The target is the DNA mismatch repair protein MutT from Veronia nyctiphanis.

Target sequence: MLLIKRIKGDRVYWVFPGGSVEEGETLEEALVREAREETDLVITEWSPVFSIFTDGRKAHFYLCPTSCRTVQLGDGPEKLRQSAHNRYELQWTKISEVCHLELFPLEGKYLAIQFLSS

Starting minibinder sequence: RLDLEEILNLPDGPEIYGKPRSVDGDFAVLIPIEETDTRKWSPERLARARAAAEELRRRAEEWLAQ

Backbone model:
């Protein structure tokens, strides 16, 4: 499973690659856009697996199978604009090891493990 | 161990759209997409959603502490 590792000041934690629906956008349009923006993946297939309500918003979780793809953090202009105390990197993580990560939101971590490790 | 059926019984709570399945040995990404407009929700719907979110968080914390 692909996650984003965040290094923010002295804090290290993980998040899912995703985001919010923009005005005039469907859920699926946002899904395709966020996949490109966050992971550089072009997804063509997806399955909604669960939704949660957290922080006053409803989050729809989509499972997107992909070909094996190496995702690397390059030295592009967007990464060079990040401060030395606010970095992120993409990380492939086995479902069996996710429970050991500080992955947020916690509800998403829990359901992802329950749903995908059976 | 939390029972997924109990989670499904929370009114206006988390929704499950399929059966649990293993993805071991496959490459997949799980992508959350957030709706930003809950302003049209009734106060009662918002209250139920918050209560369900709190209960899910409590159950998740218990499970992870094991």
């Amino acid at each position: 499973m692909l996650l984003i590792k965040r290094i923010k000041g002295d804090r290290v934690y993980w998040v899912f690659p995703g985001g919010s629906v923009e005005e005039g956008e469907t859920l699926e349009e946002a899904l395709v856009r966020e996949a490109r923006e966050e992971t550089d993946l072009v997804i063509t297939e997806w399955s909604p697996v669960f939704s949660i309500f957290t922080d006053g918003r409803k989050a729809h979780f989509y499972l997107c199978p992909t070909s094996c793809r190496t995702v690397q953090l390059g030295d592009g202009p967007e990464k060079l604009r990040q401060s030395a105390h606010n970095r992120y990197e993409l990380q492939w993580t086995k479902i069996s090891e996710v429970c050991h990560l500080e992955l947020f939101p916690l509800e998403g971590k829990y359901l992802a493990i329950q749903f995908l490790s059976s | 161990r939390l029972d997924l059926e109990e989670i499904l019984n929370l009114p206006d709570g988390p929704e499950i759209y399929g059966k649990p399945r293993s993805v071991d040995g496959d490459f997949a990404v799980l992508i959350p997409i957030e709706e930003t407009d809950t302003r049209k929700w009734s106060p009662e719907r918002l209250a139920r959603a918050r209560a369900a979110a709190e209960e899910l968080r409590r159950r998740a914390e218990e499970w992870l502490a094991q």

All structures and outcomes described here were predicted by a model, and none was measured experimentally.

## Step 1: Positions 33 and 57

I33L/R57V was inferior to the starting design by the score, and was dropped. In the binder's second strand, Ile33 had rested against target Leu27, Leu31 and Tyr62. The variant docked differently, placing Leu33 by target Met1, Leu63 and Leu116. In the binder's second helix, Val57 made no lasting contact where Arg57 had formed a salt bridge with target Glu107. Either change could have unsettled the original arrangement.

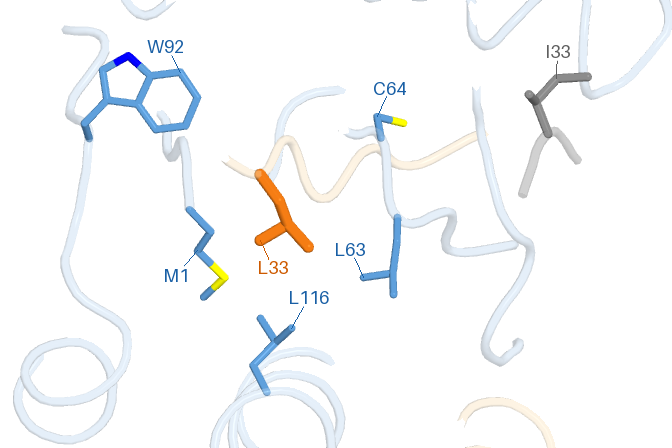
I33L near target Met1, Leu63 and Leu116, with the old binder laid onto the new pose, the old side chain gray, the new one orange and target residues blue. These views use one predicted model apiece and draw its polar contacts as dashes; the text goes by what most predictions agree on, which may be fewer bonds.

## Step 2: Positions 6, 17 and 26

E6P/Y17P/D26E was level with the starting design by the score, and was not kept. Binder positions 6 and 26 had no lasting target contact before or after. In the first strand, Tyr17 had covered target residues Pro48 to Ser51, hydrogen bonding with Val49 and Ser51. Proline, which lacks both a backbone NH and a hydroxyl, made neither bond and touched only Pro48 and Val49. Gains elsewhere, including binder Leu4 against target Tyr110, may have compensated.

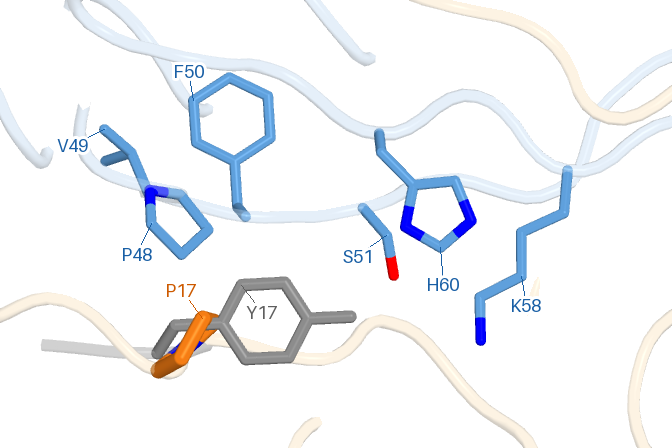
Y17P beside target Pro48, Val49, Phe50 and Ser51.

## Step 3: Positions 17, 31 and 33

Y17H/I31Q/I33V was superior by the score and became the best design so far. Binder His17 kept tyrosine's hydrogen bonds with target Val49 and Ser51.

The larger change was in the second strand, which apparently slid by about one residue. Ile31 had paired backbone to backbone with target Tyr62, whereas Gln31 paired with target Pro17 and Gly19 and lay against Phe16 and Phe61. Position 33 traded target His60 for Gly19 and Val21 as backbone partners. Binder Asp26 also gained a salt bridge with target Arg69. The new alignment may have helped, but no single mutation could be credited.

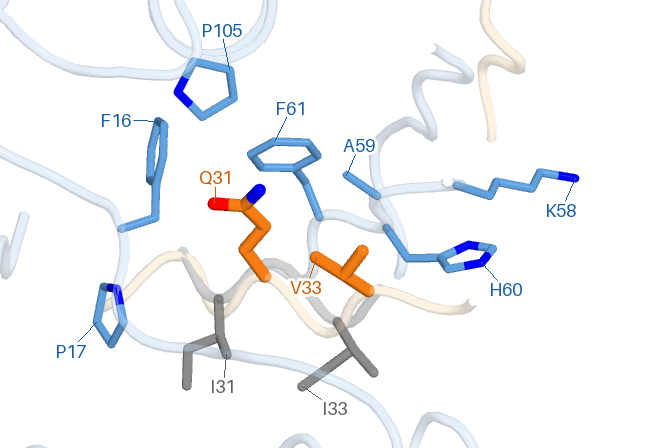
I31Q and I33V among target Phe16, Pro17, Ala59 and Phe61.

## Step 4: Positions 3, 20 and 21

By the score, D3F/P20M/R21F was far inferior to the best design so far, and the model could not place it reliably. Binder Asp3 had made no lasting contact, but loop residues Pro20 and Arg21 had both engaged target Phe115, one by nonpolar contact and the other through its backbone. Removing a rigid proline and adding a bulky neighbor may have distorted this loop.

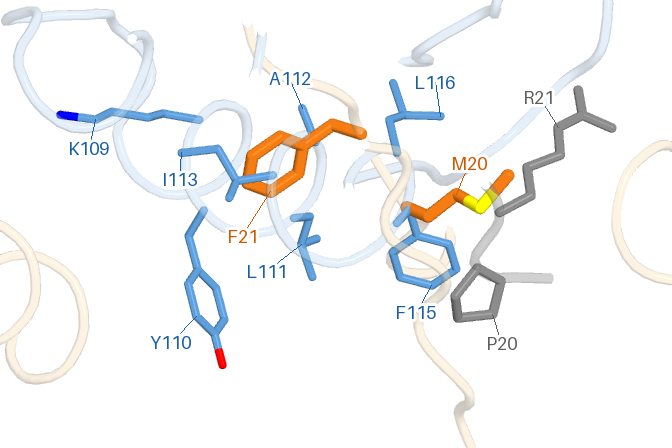
R21F and P20M near target Ile113, Phe115 and Leu116, with the variant laid onto the earlier design's pose.

## Step 5: Positions 16, 19 and 30

I16L/K19L/L30K was also far inferior by the score, with no dependable docking. Binder Ile16 had leaned on target Phe115, which Lys19 only grazed. In the second strand, Leu30 had sat against target Pro17, Ala35 and Cys64. Placing a charged lysine in such nonpolar surroundings was a plausible cause, although it was not tested alone.

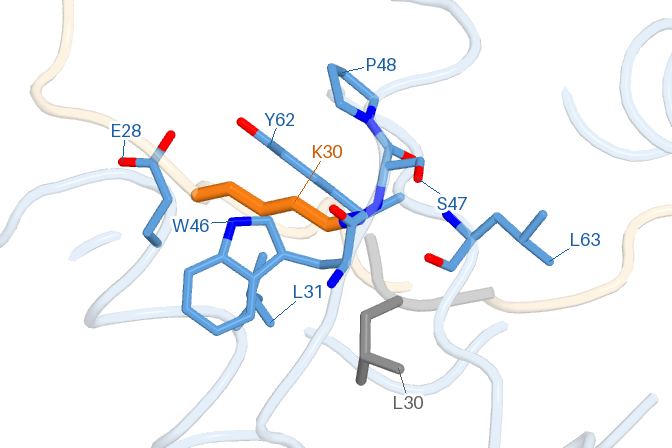
L30K near target Leu31, Tyr62 and Leu63, with the variant laid onto the earlier design's pose.

## Step 6: Positions 21 and 29

The score rated R21L/V29A far inferior, and its position on the target was uncertain. Binder Val29 had nestled against target Met1, Phe16 and Phe61, and the smaller alanine may have left a gap there. Binder Arg21 had bonded to target Phe115 only through its backbone, so the contacts did not reveal what its side chain contributed.

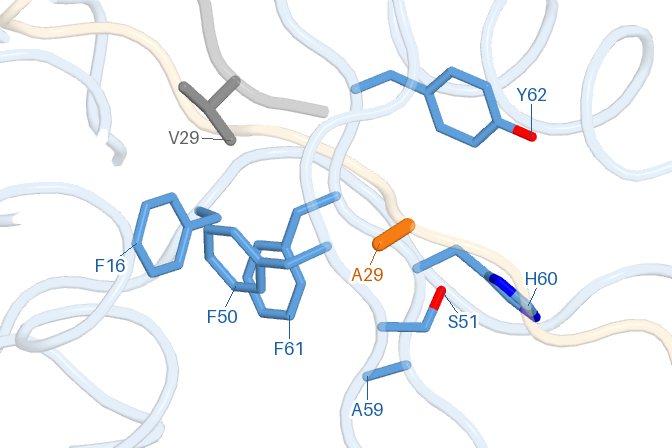
V29A near target Phe16, Phe50 and Phe61, with the variant laid onto the earlier design's pose.

## Step 7: Positions 21, 22 and 64

R21A/S22N/L64Y proved inferior by the score. Binder Ala21 lost the backbone bond with target Phe115, Pro20 moved from that ring to target Leu63, and position 22 remained marginal. In the second helix, Tyr64 kept leucine's contacts with target Leu106 and Lys109 and added Tyr110. The loop's displacement may have outweighed the larger ring's extra reach.

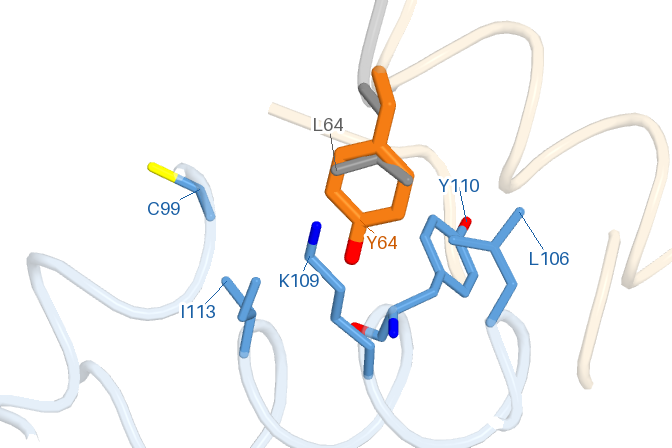
L64Y beside target Leu106, Lys109 and Tyr110.

## Step 8: Positions 4, 23 and 30

With L4F/V23A/L30E, the design was far inferior by the score and had no trustworthy placement. Binder Leu4, in the first helix, had touched target Gln114 and Phe115, and loop residue Val23 had touched target Leu63. One grew and the other shrank, while Leu30 again became charged. Together with step 5, this suggested that the nonpolar site around position 30 disliked charge of either sign, though both variants carried other mutations.

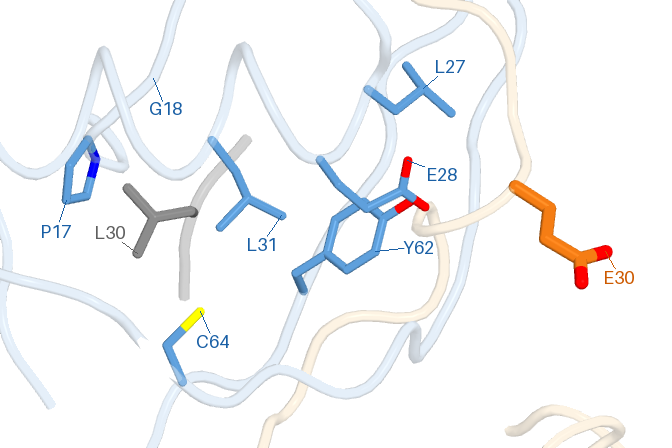
L30E near target Pro17, Leu31, Tyr62 and Cys64, with the variant laid onto the earlier design's pose.

## Step 9: Positions 23, 34 and 56

V23I/E34L/L56M came out far inferior by the score. Binder Ile23 kept target Leu63 and added Leu116. In the second strand, Leu34 retained the backbone bond with target Lys58 but lost glutamate's hydrogen bond and contact with His60. In the second helix, Met56 no longer reached target Ile52. These modest losses did not fully explain so large a drop.

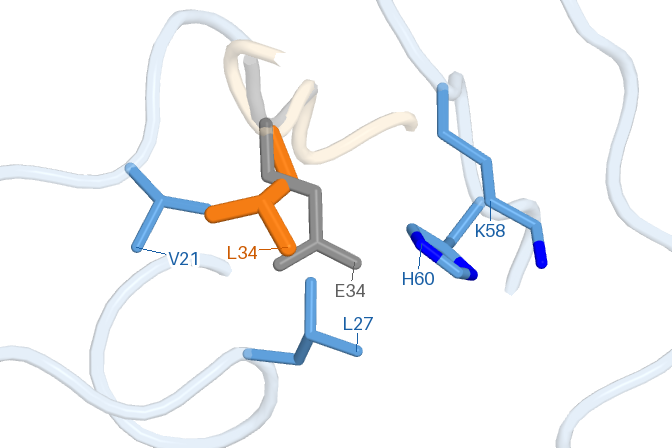
E34L beside target Val21, Lys58 and His60.

## Step 10: Positions 15, 23 and 59

E15D/V23T/R59D was far inferior by the score, and no convincing complex emerged. Binder Glu15 had paired with the backbone of target Ser51 and formed a salt bridge with Lys58, which the shorter aspartate might struggle to reach. Thr23 put a hydroxyl where valine had met target Leu63, and Asp59 replaced a long arginine that had lain against target Tyr110. Any of the three could have contributed.

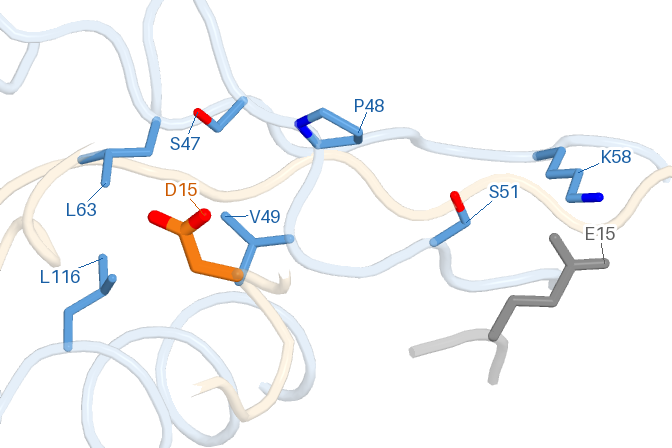
E15D near target Val49, Ser51 and Lys58, with the variant laid onto the earlier design's pose.

## Step 11: Positions 16 and 17

I16V/H17F was superior by the score, and both mutations were carried forward. Binder Val16 still touched target Phe115. Phe17 kept the contacts with target Pro48, Val49 and Phe50 and the backbone bond with Val49, giving up histidine's bond to Ser51. Binder Glu15 gained a hydrogen bond to that serine, while Leu4 and Leu8 gained target Tyr110 and Phe115, respectively. A nonpolar ring plausibly suited this patch, though the valine or the closer first helix could also account for the gain.

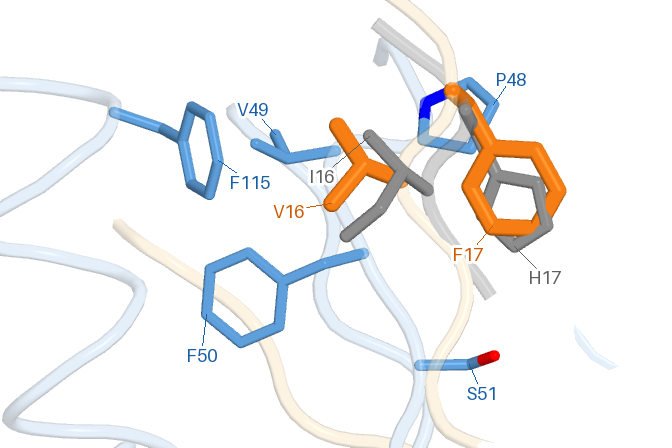
H17F and I16V with target Pro48, Val49, Phe50 and Phe115.

## Step 12: Positions 26, 34 and 36

By the score, D26E/E34I/T36D was superior, making it the best design so far. The pose shifted, and the second strand returned to roughly its starting alignment. Where Glu34 had bonded with target Lys58 and His60, Ile34 paired with the backbone of target Gly19 and Val21 and lay against Arg57 and Ala59.

In the following loop, Thr36 had contacted target Phe53 and Gly56. Asp36 instead formed a salt bridge with target Arg57 and a hydrogen bond to Ser20, much as Glu34 had in the starting design. Binder Glu26 lost aspartate's salt bridge with target Arg69, while Val23 gained target Ile95 and Leu116. Isoleucine and aspartate may have usefully divided the nonpolar and charged roles, but neither was tested alone.

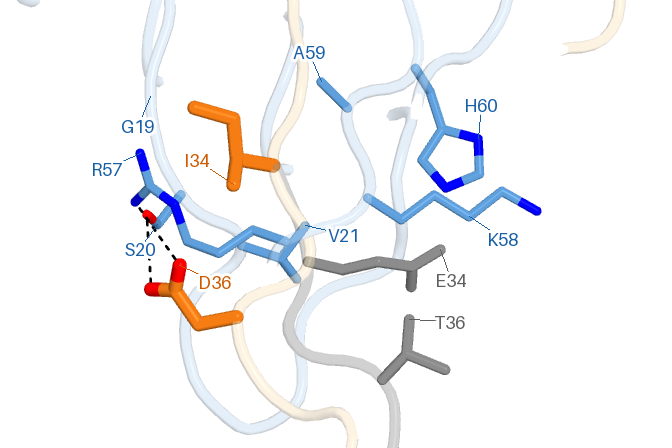
E34I and T36D beside target Gly19, Ser20, Val21, Arg57 and Ala59.

## Step 13: Positions 28 and 60

The score placed A28E/A60L as inferior to the best design so far. At the start of the second strand, Glu28 kept target Leu63 and added Pro65, but lost alanine's backbone bond with target Leu2. In the second helix, Leu60 added target Glu107 to Leu106 and Tyr110, while binder Leu4 and Leu8 lost target Tyr110 and Phe115. The larger side chains may have nudged their neighbors out of place.

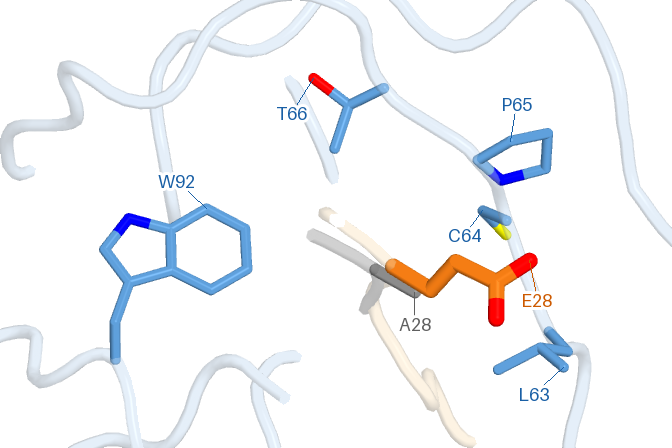
A28E beside target Leu63, Cys64 and Pro65.

## Step 14: Positions 33, 38 and 41

V33N/T38F/W41K was far inferior by the score and could not be docked with confidence. Binder Val33 had sat against target Leu27, Leu31 and Tyr62, a poor setting for a polar amide. Loop residues Thr38 and Trp41 had both touched target Phe53, and Trp41 also touched Lys58. Lysine at 41 removed a broad ring and may have repelled that target lysine, although the individual effects could not be separated.

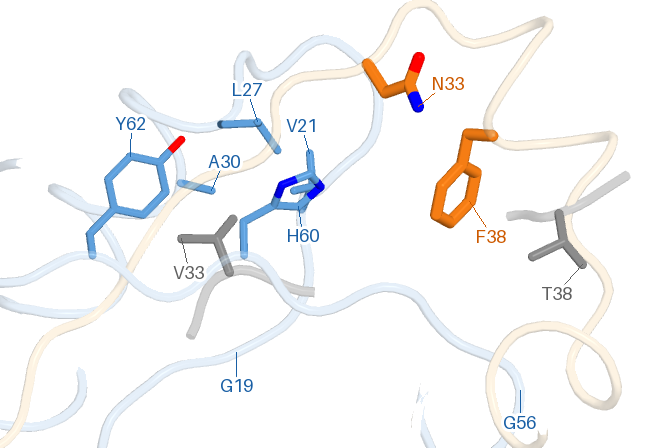
V33N and T38F with target Leu27, Gly56, His60 and Tyr62, the variant laid onto the earlier design's pose.

## Step 15: Positions 24, 45 and 46

D24E/R45Q/L46I was about equal by the score and was not adopted. Binder Asp24 had only brushed target Ile95, whereas the longer Glu24 rested on it and hydrogen bonded to target Ser96. In the second helix, Gln45 removed a positive charge near target Lys58. However, Ile46 lost leucine's contact with target Phe53, and binder Asp36 lost its bond to target Ser20. Gains and losses may have canceled.

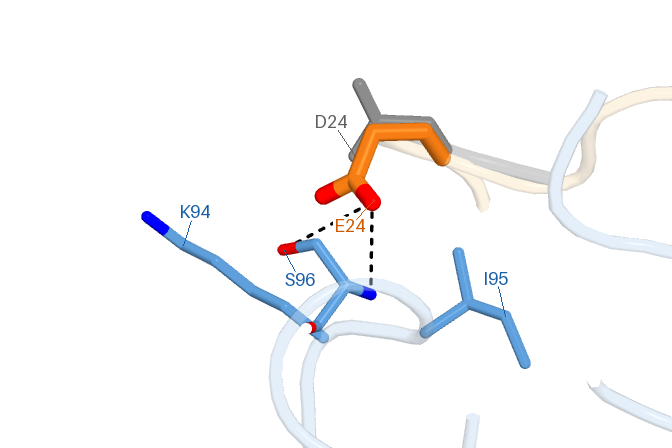
D24E beside target Lys94, Ile95 and Ser96.

## Step 16: Positions 21 and 34

R21S/I34V turned out inferior by the score. Binder Val34 retained all of isoleucine's target partners. Ser21, however, lost the backbone bond with target Phe115, and binder Pro20 left that ring for target Leu63 and Leu116. The resemblance to step 7 suggested that arginine helped position the loop, though a cost from the smaller valine could not be excluded.

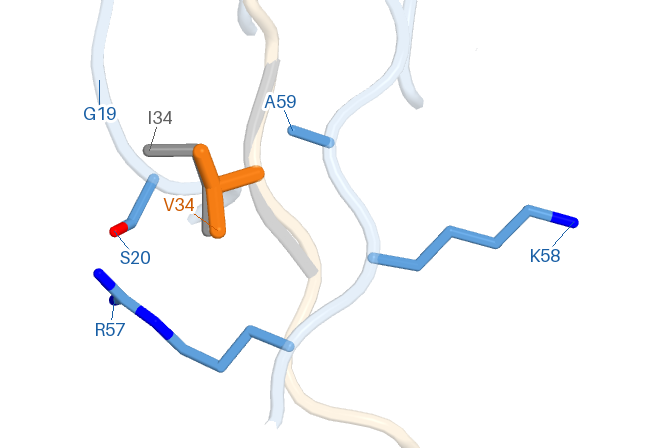
I34V beside target Gly19, Arg57 and Ala59.

## Step 17: Positions 8, 33 and 50

L8W/V33I/R50F was far inferior by the score, although each new side chain reached more of the target. Binder Trp8 added target Leu111 to Phe115, Ile33 added target Ala30 and Glu34, and Phe50 added target Gly56 to Phe53. Meanwhile, binder Leu4, Ala28 and Leu30 lost target Leu111, Leu63 and Val49, respectively. Crowding was possible, but the contacts left the size of the decline unexplained.

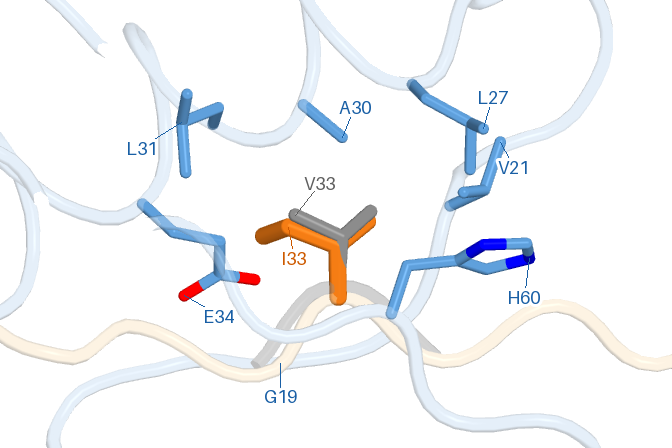
V33I among target Leu27, Ala30, Leu31 and Glu34.

## What the predictions favor

The best design overall came from step 12 and carried I16V/Y17F/D26E/I31Q/I33V/E34I/T36D. It was far superior to the start by the score, and its interface was predicted with confidence.

Final sequence: RLDLEEILNLPDGPEVFGKPRSVDGEFAVLQPVIEDDTRKWSPERLARARAAAEELRRRAEEWLAQ

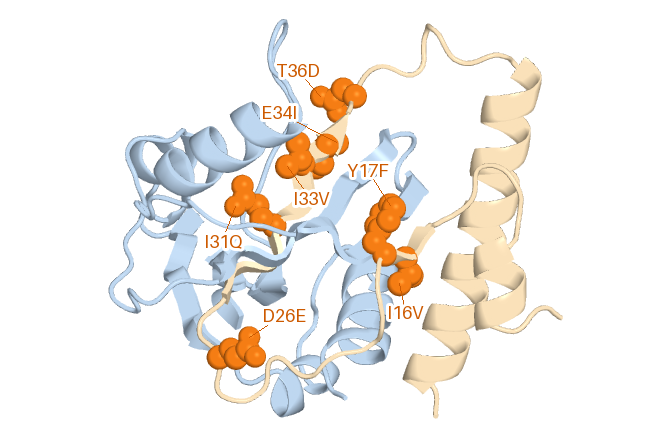
The whole final complex, with the target pale blue, the binder pale orange and side chains that differ from the start as orange spheres.

The predictions favor a binder whose second strand, roughly positions 28 to 35, pairs with the target backbone along Gly19 to Val21 on one side and Lys58 to Cys64 on the other. Nonpolar side chains suit most of it: Val29, Leu30 against target Phe16, Phe50 and Phe61, Val33 against target Leu27, Leu31 and Tyr62, and Ile34. Glutamine fits at 31, where it hydrogen bonds to the backbone of target Leu31. Acidic residues suit the edges, with binder Glu15, Glu35 and Asp36 meeting target Lys58, His60 and Arg57, respectively.

Around this core, the modelled interface has binder Phe17 over target Pro48 to Phe50, and binder Leu4, Leu8, Val16, Pro20 and the Arg21 backbone gathered at target Phe115. Binder Trp41 and Leu46 cover target Phe53, while Leu56, Arg57, Ala60 and Trp63 line the target helix bearing Glu107 and Tyr110.

Because mutations always came in groups, the cautions are inferences. The predictions argue against charge at binder position 30, a polar side chain at 33, shrinking Val29, replacing Arg21, and adding bulk at 8, 28 or 60 simply to touch more of the target.